Reshaping a minibinder against a bacterial cytidine deaminase

A leucine just one step from the start of the chain marked one edge of the site on this target, a bacterial cytidine deaminase. Beside it lay a helix of mixed polar and hydrophobic residues, then nearby strands and loops.

Target sequence: MLINDKVLLQMANDARKNAYCPYSKFPVGAALLCSDGAVFTGVNVENAVNGLSICAERTAIFKAISEGHHDFVKLAVSCASDACRPCGACRQVIFEHAPEIEILMGNPDGSFVRTTIRDLLPEAFERPG

Starting binder, 63 residues in two helices: NHHKIIKKILKKMKRILIKILYKLVKIYVRLKRRKASKKDIKTVENLINKTQNLIEIVVDLLA

All structures and effects on binding described here were computed, and none was measured. Each candidate carried swaps in the binder and was compared with the baseline, the best design up to that point.

1. Lys14Thr/Val25Ile/Glu45Val/Gln52Asn scored far below the starting baseline. Gln52 had hydrogen-bonded to the target's Asn4 side chain and to the backbone of Leu2 and Asn4; the shorter Asn kept only the Leu2 bond. Thr14 also lost the bond to target Gln10. These polar losses probably outweighed Val45's new contact with target Leu2, while Ile25 touched only target Ile3.

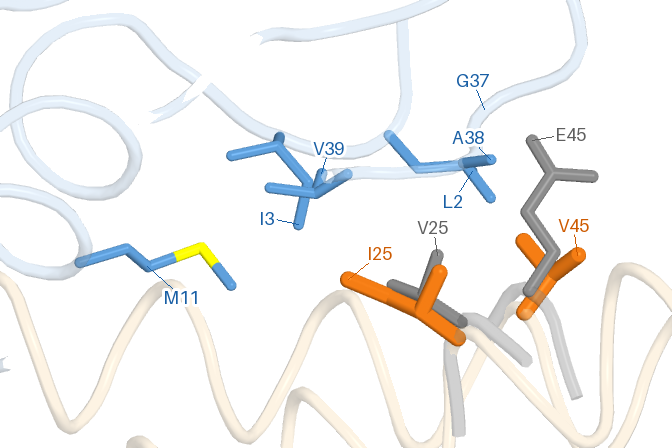
Val25Ile and Glu45Val near target Leu2, Ile3 and Ala38, with old side chains gray, new ones orange and target residues blue. Each close-up shows one of several predicted models, with close polar atoms joined by dashes; the text follows the consensus of the predictions, so the two can differ.

2. Tyr22Phe/Val29Arg was favored by the calculation and became the baseline. Val29 had simply rested against the target's Asp36 and Ala38. The long, positive Arg kept those contacts, adding a salt bridge to Asp36 and a hydrogen bond to target His69. Phe22 held target Met11 and also reached Val39. Either swap could have supplied the gain.

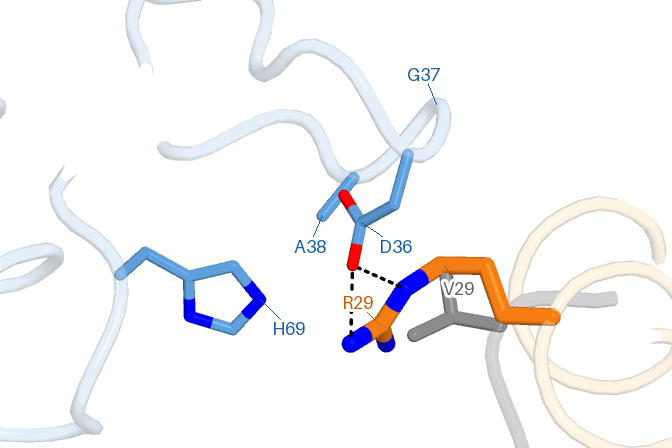
Val29Arg beside target Asp36, Ala38 and His69.

3. Phe22Leu/Val25Ile/Tyr28Leu/Glu56Arg ranked much lower. Reversing the charge at position 56 removed a hydrogen bond to target Asn4 and contact with target Lys6, which may have repelled Arg. Leu28 only grazed target Leu2, and Ile25 traded Leu2 for Ile3 and Val39. Leu22 retained the partners of Phe.

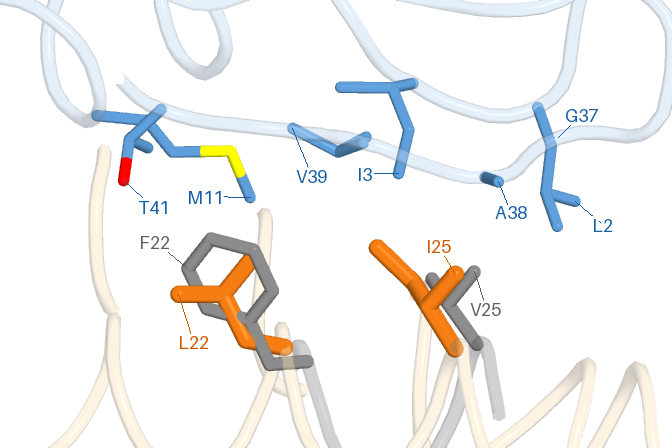
Val25Ile and Phe22Leu near target Ile3, Met11 and Val39.

4. Tyr28Trp/Leu62Met scored level with the baseline, which stayed. Trp lay against target Leu2 as Tyr had, suggesting room for a larger ring but no reward for it. Position 62 had no lasting contact with the target in either form.

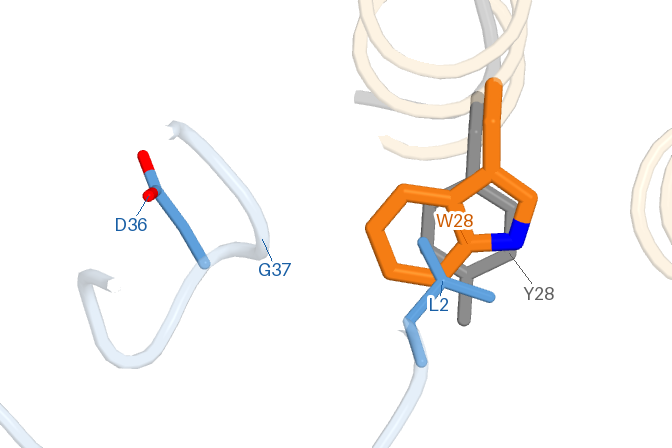
Tyr28Trp beside target Leu2, Asp36 and Gly37.

5. Leu21Ile/Phe22Leu/Ile55Leu/Glu56Arg strongly underperformed in silico. Ile21 lost the target's Ile3, Leu55 lost its Gln10, and Arg56 dropped out of the interface. Leu and Ile are the same size but branch differently, so shape may have mattered alongside the lost bond to target Asn4.

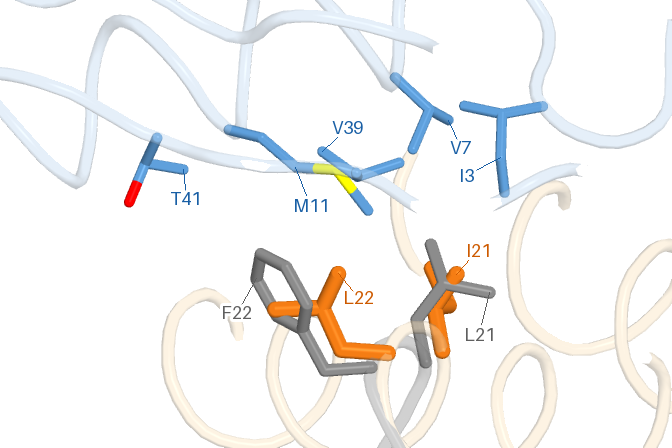
Leu21Ile and Phe22Leu near target Ile3, Met11 and Val39.

6. Met13Ile/Tyr28Trp left the ranking essentially unchanged and was not kept. Position 13 stayed off the interface, and Trp28 again took over the contact with target Leu2.

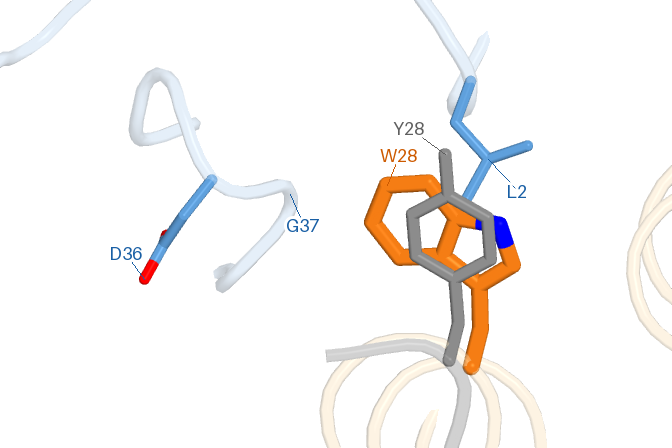
Tyr28Trp with target Leu2, Asp36 and Gly37.

7. Ile18Tyr/Leu21Ile/Glu45Thr/Glu56Ala was heavily disfavored by the calculation. Tyr18 gained a hydrogen bond to target Asp14, but the neighboring polar contacts rearranged: binder Lys14 left the target's Gln10 and Asn13 for Asp14, and binder Arg15 lost its salt bridge there. Ile21 gave up target Met11, and Ala56 could not bond to target Asn4. The new bond apparently did not repay these losses.

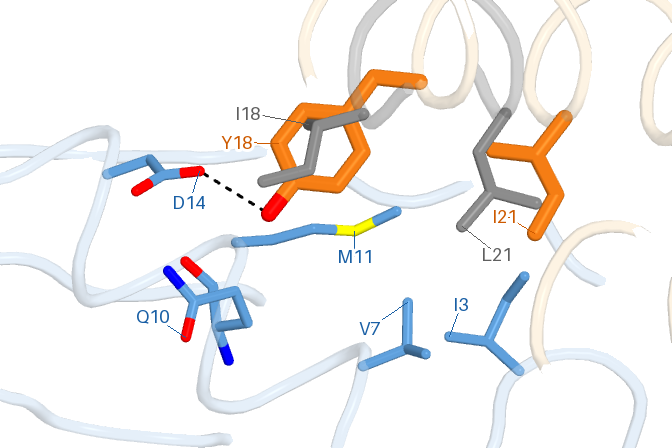
Ile18Tyr and Leu21Ile near target Ile3, Met11 and Asp14.

8. Lys32Arg/Asn49Glu/Lys50Ile/Val58Thr was expected neither to help nor to hurt, and the baseline stood. Asn49 had only brushed target Leu2, and none of the new side chains engaged the target, which probably explained the tolerance.

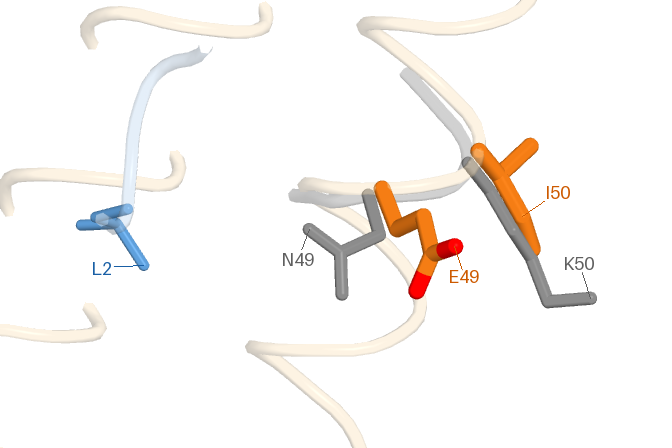
Asn49Glu and Lys50Ile, shown with target Leu2.

9. Gln52Leu/Ile55Met ranked far lower. The complex could not be modelled reliably, so the new contacts were unknown. Leu lacks the amide with which Gln52 had bonded to target Leu2 and Asn4, a plausible cause, although Ile55's fit against target Val7 and Gln10 was also at stake.

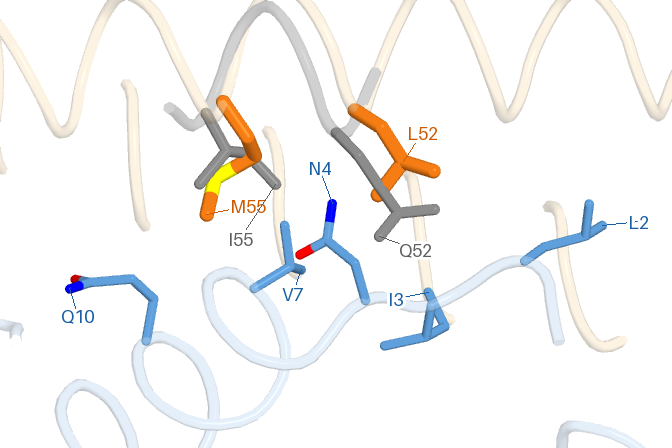
Gln52Leu and Ile55Met near target Leu2, Asn4, Val7 and Gln10.

10. Leu21Met/Gln52Leu scored far below the baseline, again without a trustworthy binding arrangement. Leu21 had covered the target's Ile3 and Met11, but the swap shared with the previous candidate was Gln52Leu, strengthening the suspicion that the amide mattered.

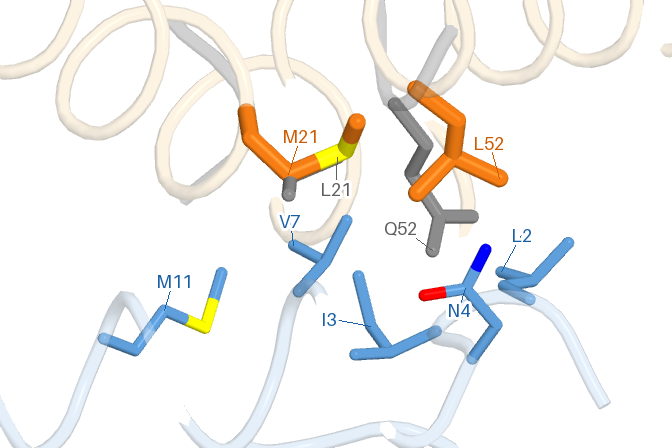
Gln52Leu and Leu21Met near target Ile3, Asn4 and Met11.

11. Tyr28Phe/Ile48Lys was expected to hurt binding badly. Both original residues had leaned against target Leu2. Phe28 no longer did, and Lys48 instead hydrogen-bonded to the backbone of target Met1. Binder Val25 and Gln52 lost their hold on Leu2 too, so uncovering this hydrophobic residue was a likely cost.

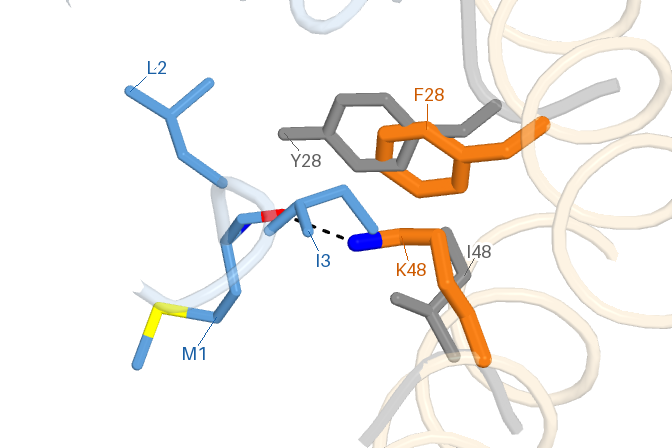
Ile48Lys and Tyr28Phe around target Met1, Leu2 and Ile3.

12. Val25Glu/Arg29His underperformed in silico by a wide margin. His, shorter and mostly uncharged, scarcely reached target Asp36, losing both the salt bridge and the bond to target His69. Glu25 placed a charge against the target's hydrophobic Ile3, probably a further penalty.

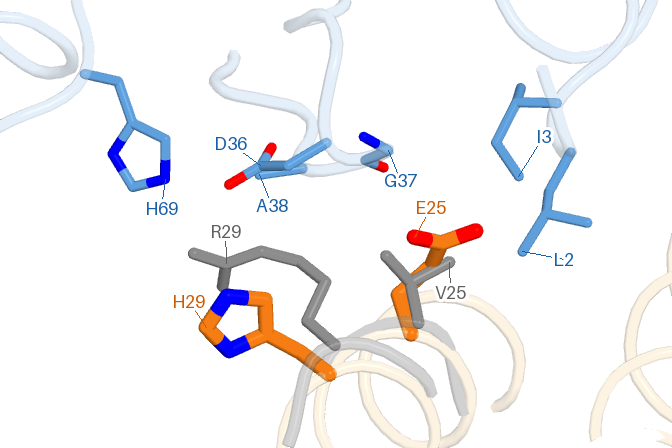
Arg29His and Val25Glu near target Ile3, Asp36 and His69.

13. Val25Ile/Lys32Arg/Leu62Met/Ala63Gln outperformed the baseline in silico and replaced it. Ile25 sat against target Ile3, whereas Val had touched Leu2. Gln63 just skimmed target Asp109, and Arg32 and Met62 remained off the interface. Better hydrophobic filling by Ile25 was possible, but the contacts did not clearly explain the gain. Val25Ile had also appeared in candidates 1 and 3, where its companions may have masked any benefit.

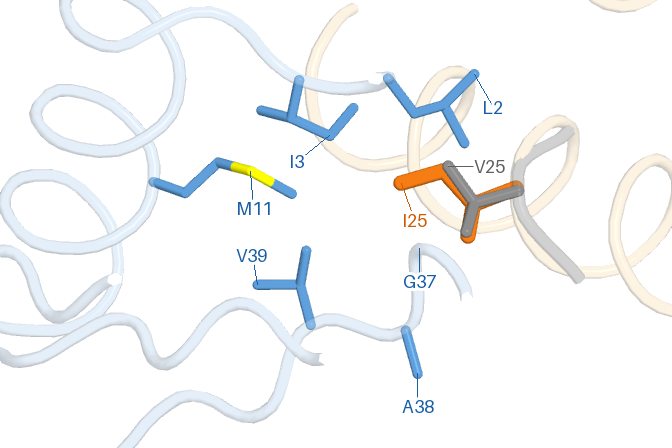
Val25Ile among target Leu2, Ile3, Met11 and Val39.

14. Phe22Glu/Arg29Lys ranked lower than the new baseline. Lys29 preserved the salt bridge to target Asp36 and the bond to His69. Glu22 lost target Val39, and binder Leu21 slipped off target Met11. A charge on this hydrophobic patch seemed the likelier culprit, though neither swap was tried alone.

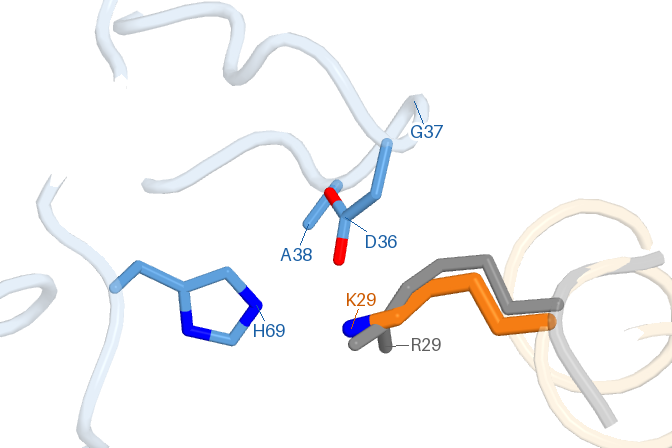
Arg29Lys beside target Asp36, Ala38 and His69.

15. Phe22Leu/Ile25Thr was disfavored by the calculation. Leu22 still met the target's Met11 and Val39, and Thr25 touched both Leu2 and Ile3, so lost partners did not explain the result. Smaller side chains, one of them polar, may have buried the patch less well.

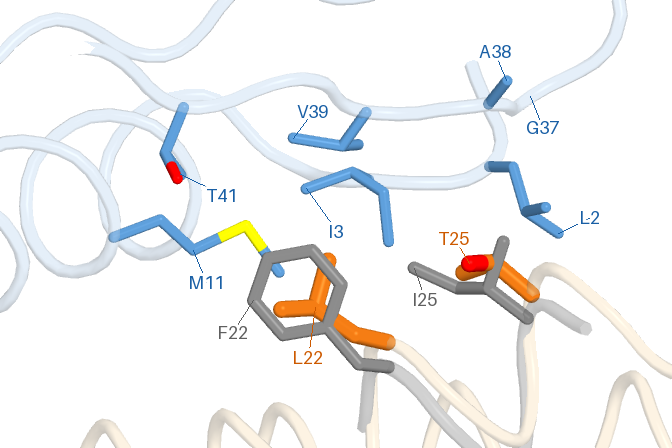
Ile25Thr and Phe22Leu near target Leu2, Ile3, Met11 and Val39.

16. Tyr28Phe/Asn49Tyr/Gln52Arg/Glu56Trp scored far below the baseline. No dependable model of the complex emerged. Both Gln52 and Glu56 had hydrogen-bonded to target Asn4, and their bulkier replacements may have crowded that spot.

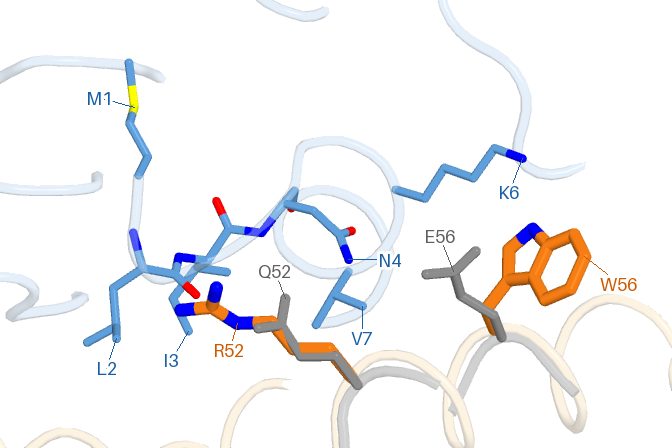
Gln52Arg and Glu56Trp laid onto the baseline's pose, near target Leu2, Asn4 and Lys6.

17. Ile16Ala/Asp60Glu ranked about even with the baseline and was set aside. Neither position held the target before or after. Asp60 had formed a salt bridge with target Lys6 in the starting design, but this was already absent from the baseline, and the longer Glu did not restore it.

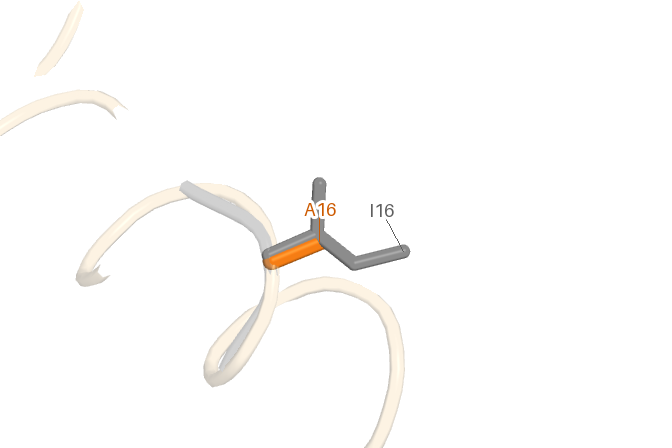
Ile16Ala, with no target residue close enough to be drawn.

18. Tyr28Trp/Lys50Ile made no appreciable difference in silico, so the baseline remained. Trp28 once more covered target Leu2, and position 50 stayed clear of the target. Binder Glu45 gained contact with Leu2 without evident benefit.

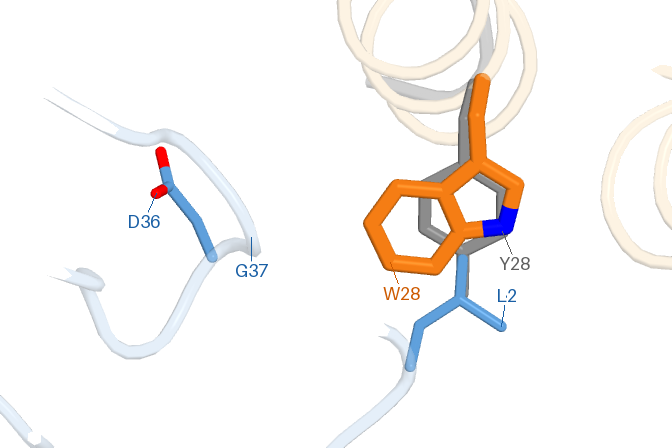
Tyr28Trp next to target Leu2, Asp36 and Gly37.

19. Lys39Arg/Glu45Lys scored on a par with the baseline and was not adopted. Position 39 lay outside the interface, and position 45 only grazed target Leu2 with either charge, leaving the reversal little to disturb.

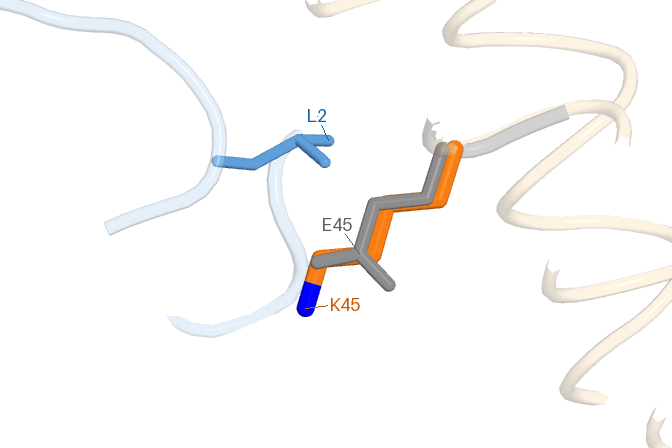
Glu45Lys, shown with target Leu2.

The best design overall was candidate 13, which carried Tyr22Phe/Val25Ile/Val29Arg/Lys32Arg/Leu62Met/Ala63Gln. It ranked higher than the start, and its interface was predicted with confidence.

Final sequence: NHHKIIKKILKKMKRILIKILFKLIKIYRRLRRRKASKKDIKTVENLINKTQNLIEIVVDLMQ

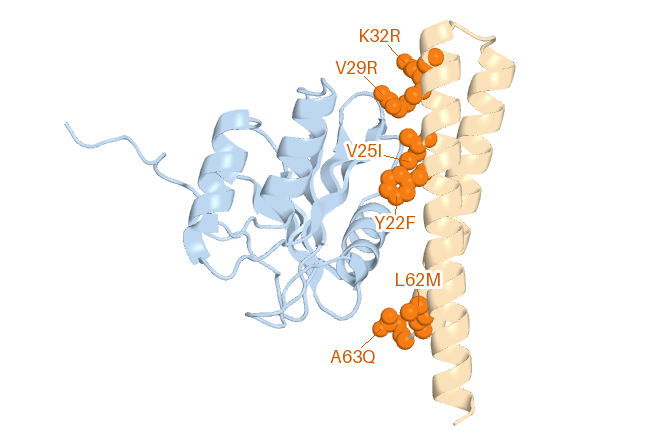
The final complex, with the target pale blue, the binder pale orange and side chains that differ from the start as orange spheres.

The predictions favored a hydrophobic center with polar anchors on either side, although swaps came in groups and individual roles remained inferences. The target's Ile3, Met11 and Val39 were best covered by binder Leu21, Phe22 and Ile25, and its Val7 and Gln10 by Ile55. Target Leu2 suited Ile48 together with Tyr or Trp at position 28. Along the target's helix, binder Ile18 supplied packing while Lys14 bonded to Gln10 and Asn13, and Arg15 paired with Asp14.

At one end, the predictions favored binder Gln52 and Glu56 for hydrogen bonding around target Asn4; every candidate that replaced either fell sharply. At the other, they favored a long, positive side chain at position 29, preferably Arg, to reach target Asp36 and His69. They argued against charges at binder positions 22, 25 and 48, smaller side chains at 22, and reshaping Leu21 or Ile55, while positions away from the interface were largely free to vary.